The target was an ABM domain-containing protein.

Target sequence: MFARVTHVQAKPEKLAEIVALYNDSVLPVLQQLQGFKSTFLLTDPASGKGMSITLWETEADRLAGDSDPALRDPIVAVMPLLAAAPVAQGFDAISLT

Starting nanobody, numbered sequentially along the chain: QLQLVESGGGLVQAGGSLRLSCTASGSGFIMGWFRQGPGKEREFVASIFLYGGITWYADSVKGRFTISRDNAKNTLYLQMNSLKSEDTAVYYCAAGNYIFTPDGEAHWGKGTRVTVSS

Folding the sequences together gives this model.
């Protein structure tokens, strides 16, 4: 498996709205993409920091998912809620359970 | 394939100004500037998200640097004012579809060197 880890910083009081957009708009698109396995959104409400972890079957599926046109409108809706530019990294993912 | 070419670096005295340019052959939806100082890791400087013109700055450059883009020329700019010796670095233009991915989708220029003398 292959992971995309994305780090975000919410503007003050915007973290709950980001979580809602992720669940209501981002997730339904991800579920339709080739090789999508699962996604987790980690949050720290005190700092407004978030981290999404998305798992893919193959590296090619992750790379295609990262640029898929269907993600544009959900992503555009999230960007104004961020206090910093989001940054992501790719990882090999090993299931230990 | 997106290609990025930086220019405008040079030697400048502290308190001075420079304007960096980055010409792109195409575009993603996010562009920005990163820099790498001597013996340091590459760090974020500024970025612009093209939908709505949303900008972000590192705390160390807020109020001194301004990111902008000329859409007609596919050119990204970084206006650097009130330069300090700690701004000495190689400055890299970067682009991505939606998000910067240093190990994947981000495209990097070759960099332009800025040296700020005291």

Every structure and every effect on binding described here was computed, and none was measured.

## Round 1: F49Y

F49Y, in the binder's CDR2, ranked lower than the starting sequence. Both rings lay against the target's helical V76 and M79. With those contacts unchanged, the likely cost was placing a hydroxyl on a hydrophobic surface without a hydrogen-bond partner.

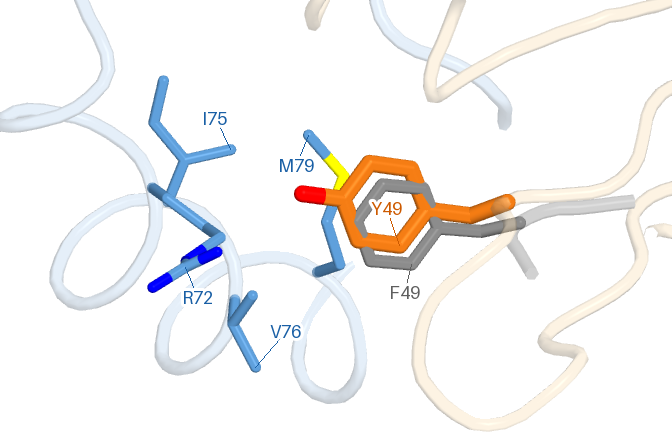
F49Y near target R72, I75, V76 and M79, with the old side chain gray, the new one orange and target residues blue. The close-ups each come from a single predicted structure, whose polar contacts are dashed; some don't hold up in repeat predictions, and the text doesn't count them.

## Round 2: S47Y

S47Y, at the base of CDR2, was predicted to diminish binding. Serine had only grazed target A85, whereas tyrosine rested against it. Around it, binder F44 lost target A85, W56 lost A83 and Y98 lost R72, although F49 and Y98 reached target I75 and D66, respectively. The large ring may have crowded its neighbors out of better positions.

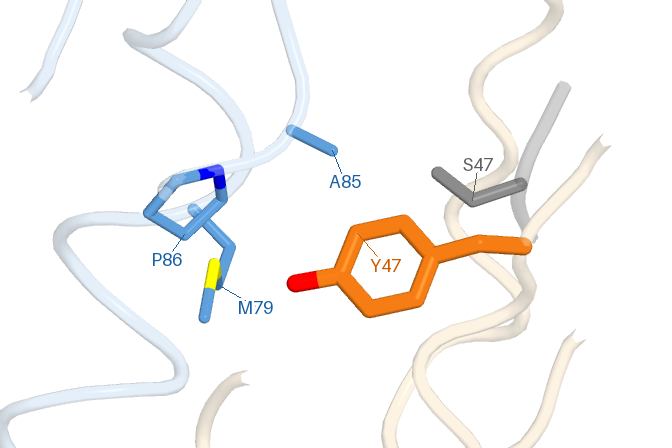
S47Y with target M79, A85 and P86.

## Round 3: Y51N, Y98F and T101S

Combining Y51N in CDR2 with Y98F and T101S in CDR3 ranked lower. Binder N51 gave up target R72 and hardly reached V76, while S101 kept only a trace of contact with target A88. Binder Y98 had lain against target S67, R72 and I75 and hydrogen-bonded to the D68 backbone, but F98 met only D66. All three sites lost contact, so none could be blamed alone.

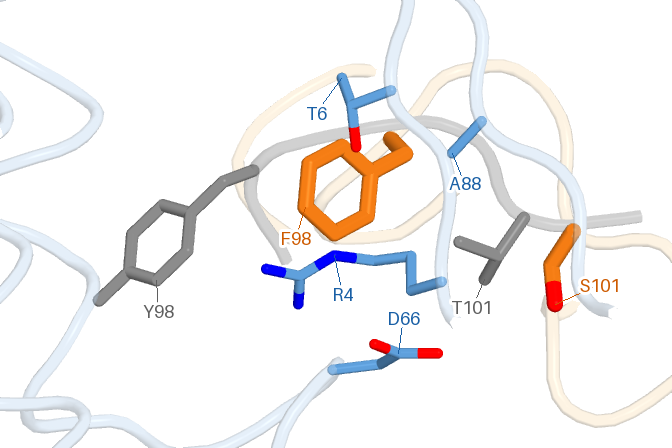
Y98F and T101S near target R4, T6, D66 and A88, with the old binder overlaid on the new pose.

## Round 4: N97F

The CDR3 mutation N97F was predicted to boost binding, and this variant became the parent sequence. Phenylalanine sat against the target's helical S67, as asparagine had, and neighboring binder Y98 gained packing against target D68. The ring may have covered S67 more fully or steadied the loop along the helix.

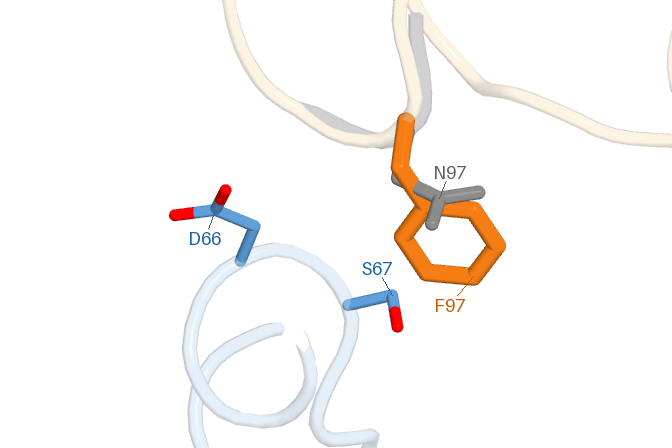
N97F beside target D66 and S67.

## Round 5: W56Y

W56Y, at the far end of CDR2, ranked below the new parent sequence. Both rings covered target M79 and the loop from L82 to A85, but the hydrogen bond moved from the backbone of L82 to that of M79. A salt bridge between binder E105 and target R4 also disappeared. The broader indole probably fitted this loop better and placed its donor more favorably.

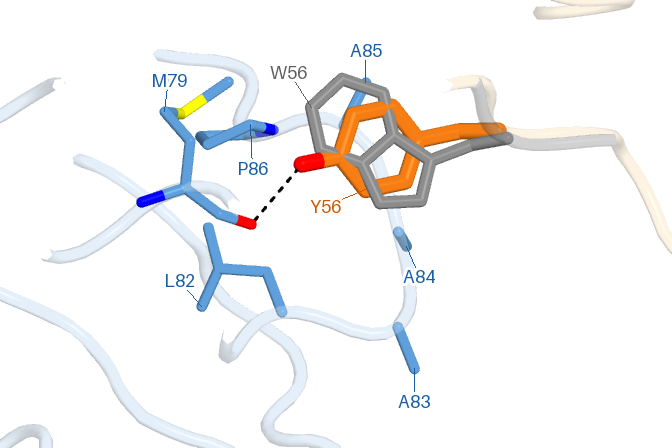
W56Y against target M79 and the L82 to P86 loop.

## Round 6: I30M

With I30M in CDR1, the design ranked higher, and the mutation joined N97F in the parent sequence. Isoleucine had scarcely reached target A85, whereas methionine contacted M79 and P86. Binder F29 also took over from Y51 against target R72. A longer, flexible side chain seemed better able to enter this hydrophobic patch.

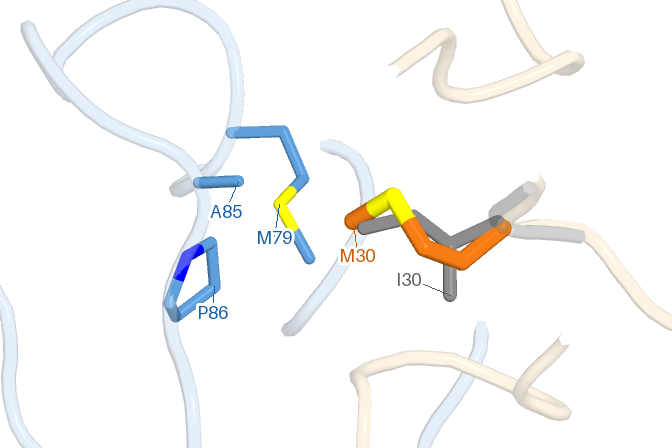
I30M with target M79, A85 and P86.

## Round 7: M30F, I99P and T101S

Together, M30F, I99P and T101S were predicted to diminish binding sharply. Binder F30 kept target M79 and P86, and P99 in CDR3 made a backbone hydrogen bond with target A88, but S101 only skimmed that strand. The binder shifted, and its W56 lost packing against target L82 and A83 as well as the bond to L82. Either added bulk or proline's rigid backbone could have forced the move.

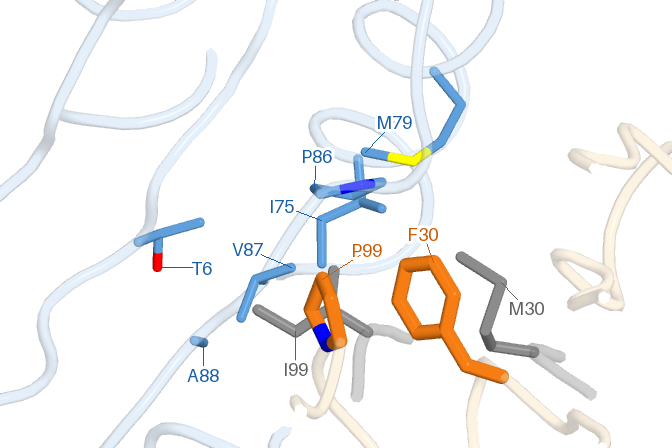
I99P and M30F among target T6, I75, M79, P86, V87 and A88.

## Round 8: Y98F

On its own, Y98F ranked lower than the parent sequence. Tyrosine had hydrogen-bonded to the backbones of target D68 and R72. Phenylalanine stayed against target S67, L71, R72 and I75 but lost both bonds and the packing with D66 and D68. Binder Y51 replaced F29 at target R72 and bonded to it, without making up the difference. The comparison suggested that the hydroxyl anchored this ring.

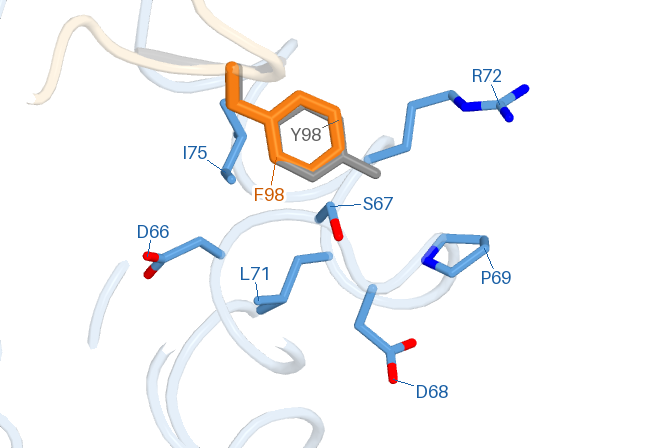
Y98F surrounded by target D66, S67, D68, L71, R72 and I75.

## Round 9: E105Y

E105Y, late in CDR3, ranked far lower. In this parent sequence the glutamate merely brushed target L63, and tyrosine found no lasting partner. Binder Y98 lost its hydrogen bond to the target's R72 backbone, hinting at an indirect effect on loop shape. The direct contacts did not explain so large a drop.

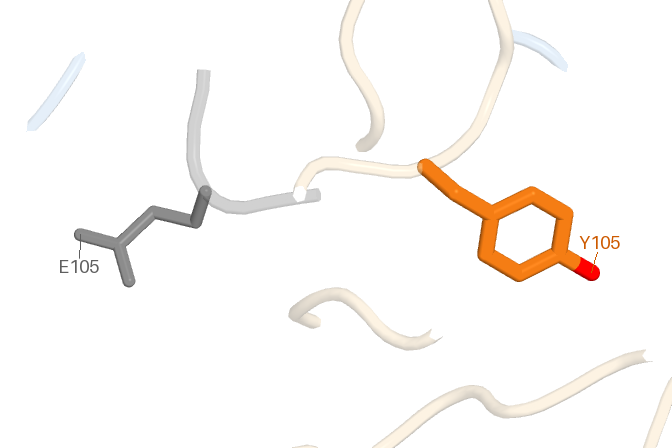
E105Y with the old binder overlaid on the new pose and no target residue near enough to draw.

## Round 10: Y51I, I54L and T101Y

Y51I, I54L and T101Y left predicted binding about unchanged and were not kept. Binder I51 added target R72 to its V76 contact, and L54 retained target M79 and P80. Binder Y101 extended beyond target A88 to R4, Q89 and D66, hydrogen-bonding to the last. Meanwhile binder F29, W56 and Y98 lost packing against target R72, L82 and D68, respectively, so gains and losses may have canceled.

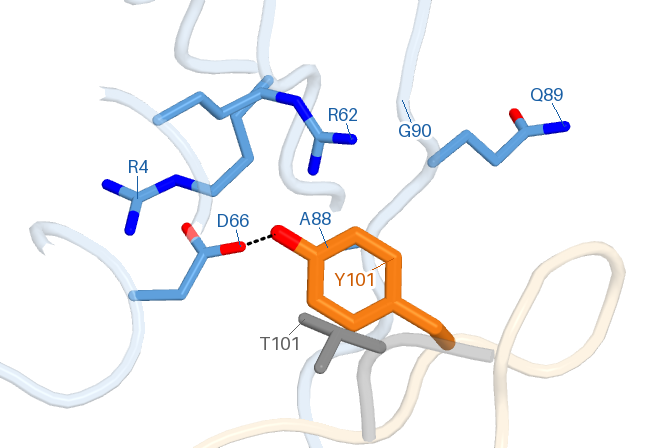
T101Y near target R4, R62, D66, A88, Q89 and G90.

## Round 11: T101H

T101H ranked about level with the parent sequence, which stayed in place. Histidine preserved threonine's contact with target A88 and also reached D66. There was apparently room for a ring here, but the extra contact brought no predicted benefit.

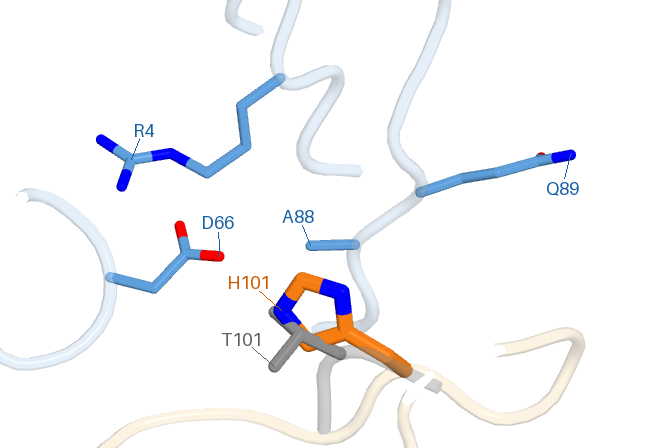
T101H with target R4, D66, A88 and Q89.

## Round 12: W56Y, F97N and Y98F

A variant carrying W56Y, the reversion F97N and Y98F ranked far lower. Binder Y56 again bonded to the backbone of target M79 instead of L82, and F98 lost both of tyrosine's hydrogen bonds. Binder N97 gained a bond to the target's D66 backbone, but F100 lost its backbone pairing with target A88. Each residue had been the less favored choice in a single comparison, so the penalties plausibly accumulated.

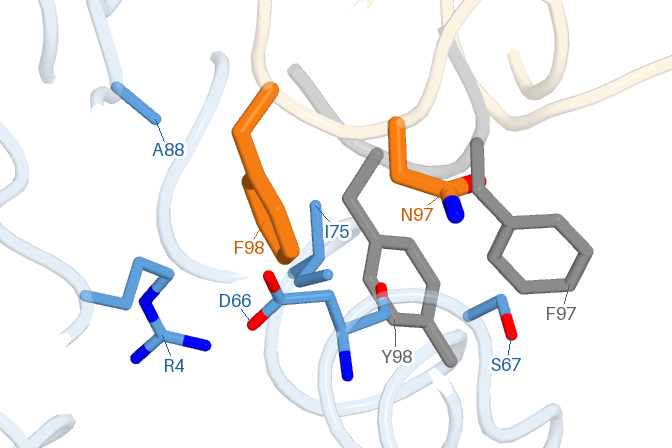
Y98F and F97N near target R4, D66, S67, I75 and A88, with the old binder overlaid on the new pose.

## Round 13: Y51N, I99F and G104D

Y51N, I99F and G104D were jointly predicted to boost binding, and all three entered the parent sequence. Binder F99 kept target P86 and A88 and extended to R4 and D66. Next to it, F100 gained a backbone hydrogen bond with target P86 and packing against V87. Binder N51 still met target V76, M30 traded target M79 for A85, and position 104 made no stable contact before or after. A closer fit along the target's strand was a plausible cause, though no mutation was tested separately.

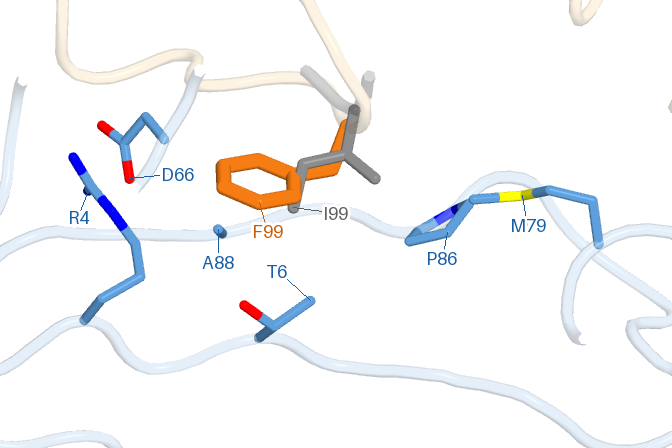
I99F among target R4, T6, D66, M79, P86 and A88.

## Round 14: F29Y, W56Y and F99P

F29Y, W56Y and F99P ranked far below the updated parent sequence. Previously, binder F29 had met target R72, W56 had covered the target's L82 to A85 loop, and F99 had spanned target R4, D66, P86 and A88. The variant could not be placed reliably on the target, so its contacts offered no explanation.

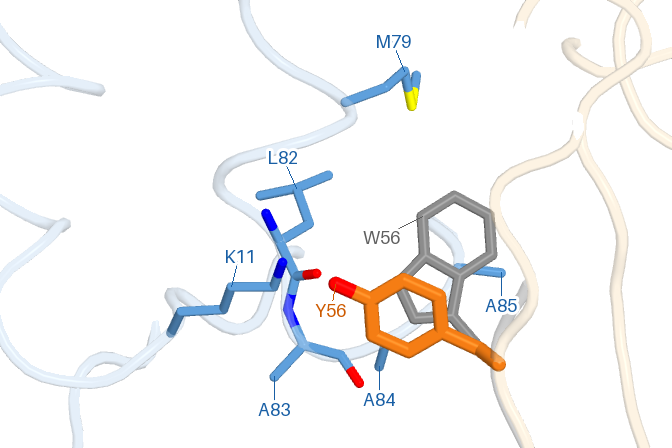
W56Y near target K11, M79 and L82 to A85, with the variant overlaid on the earlier design's pose.

## Round 15: F97Y, Y98F and D103G

The CDR3 mutations F97Y, Y98F and D103G were predicted to diminish binding greatly. Binder Y97 stayed on target S67, and F98 kept its packing but lost the bonds to the target's D68 and R72 backbones. Glycine removed the bond from binder D103 to the backbone of target G90. Losing polar anchors at two separate sites probably loosened the loop.

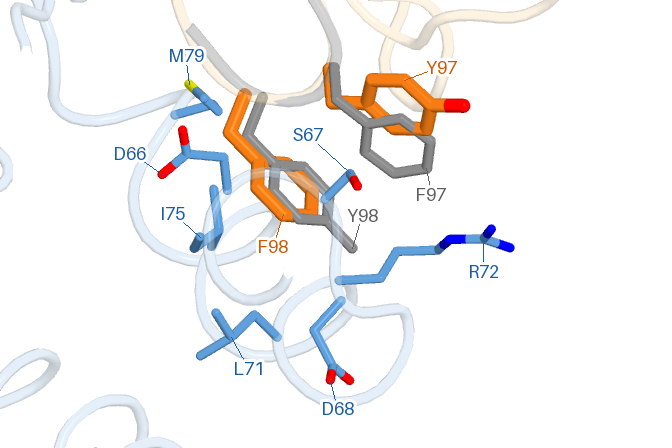
Y98F and F97Y with target D66, S67, D68, L71, R72, I75 and M79.

## Round 16: N51P, W56Y and F99P

With N51P, W56Y and F99P, the design ranked far lower. Binder P51 retained target V76, but Y56 let go of target L82 and bonded to the M79 backbone. Binder P99 kept only target A88, and in the shifted pose Y98 lost target D66 and S67. Every variant with proline at 99 fared badly, although it always came with other mutations.

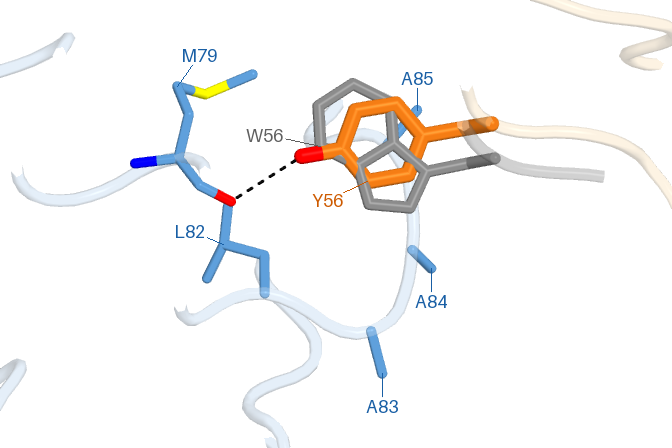
W56Y beside target M79, L82, A83, A84 and A85.

## Round 17: T101I

T101I alone was predicted to diminish binding steeply. Threonine had lightly touched target R4 and A88, whereas isoleucine made backbone hydrogen bonds with P86 and A88, the partners of binder F100 in the parent sequence. Binder F99 reached target S67, L71 and I75, while F97 lost S67 and Y98 lost L71. This suggested that CDR3 had slipped out of register, perhaps because a hydrophobic, beta-branched residue competed for the strand position.

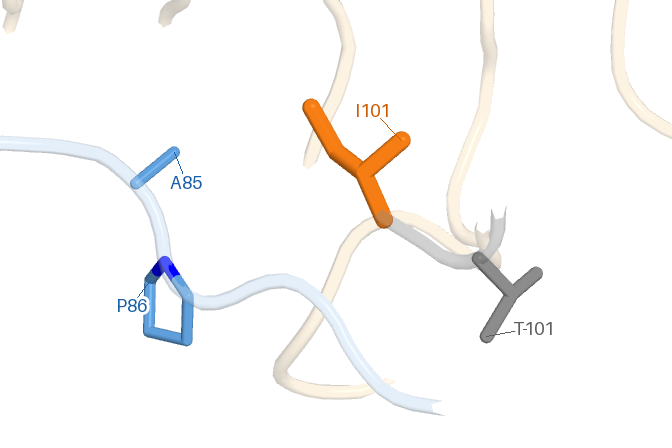
T101I near target A85 and P86, with the old binder overlaid on the new pose.

## Round 18: F29P, F97R and F100I

The combination of F29P, F97R and F100I ranked far lower. Binder P29 lost target R72, while R97 stayed on target S67 and added a bond to its backbone. Binder I100 preserved the backbone pairing with target P86 and A88 but no longer lay against A85 and V87. Hydrogen bonds apparently could not compensate for removing three aromatic rings, whose separate contributions remained unresolved.

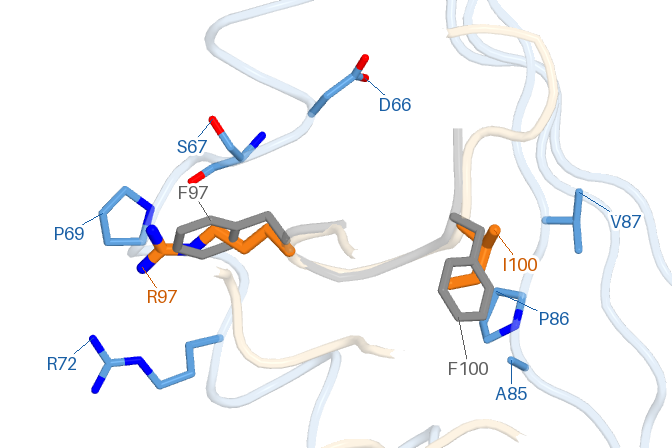
F100I and F97R with target D66, S67, P69, R72, A85, P86 and V87.

## The final design and what the predictions favored

The round 13 variant ranked highest overall and far above the start, carrying I30M, Y51N, N97F, I99F and G104D.

Final sequence: QLQLVESGGGLVQAGGSLRLSCTASGSGFMMGWFRQGPGKEREFVASIFLNGGITWYADSVKGRFTISRDNAKNTLYLQMNSLKSEDTAVYYCAAGFYFFTPDDEAHWGKGTRVTVSS

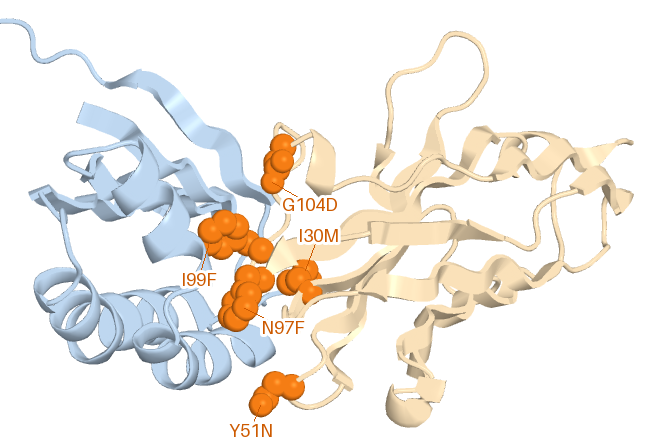
The final complex, with the target pale blue, the binder pale orange and side chains that differ from the start as orange spheres.

The predictions favored a largely aromatic binder surface secured by hydrogen bonds to the target's backbone. Binder W56 covered target M79 and the L82 to A85 loop, while Y98 lay along the target's helical face and bonded to D68 and R72. Even the conservative W56Y and Y98F ranked lower. Phenylalanine was preferred at binder position 49, against target V76 and M79, and at 97, against target S67. Flexible methionine suited position 30, and binder F29 and I54 completed the packing on the helices.

Along the target's strand, the favored arrangement had binder F99 reaching across to target R4 and D66, F100 pairing with the backbone of target P86 and A88, and D103 bonding to target G90. Binder position 51 appeared more tolerant, and rings at 101 offered no clear gain. The predictions disfavored a hydroxyl on the ring at 49, tyrosine at 47 or 105, isoleucine at 101 and combinations containing proline at 99. New contacts generally counted for little when they came at the expense of W56, Y98 or the register of CDR3.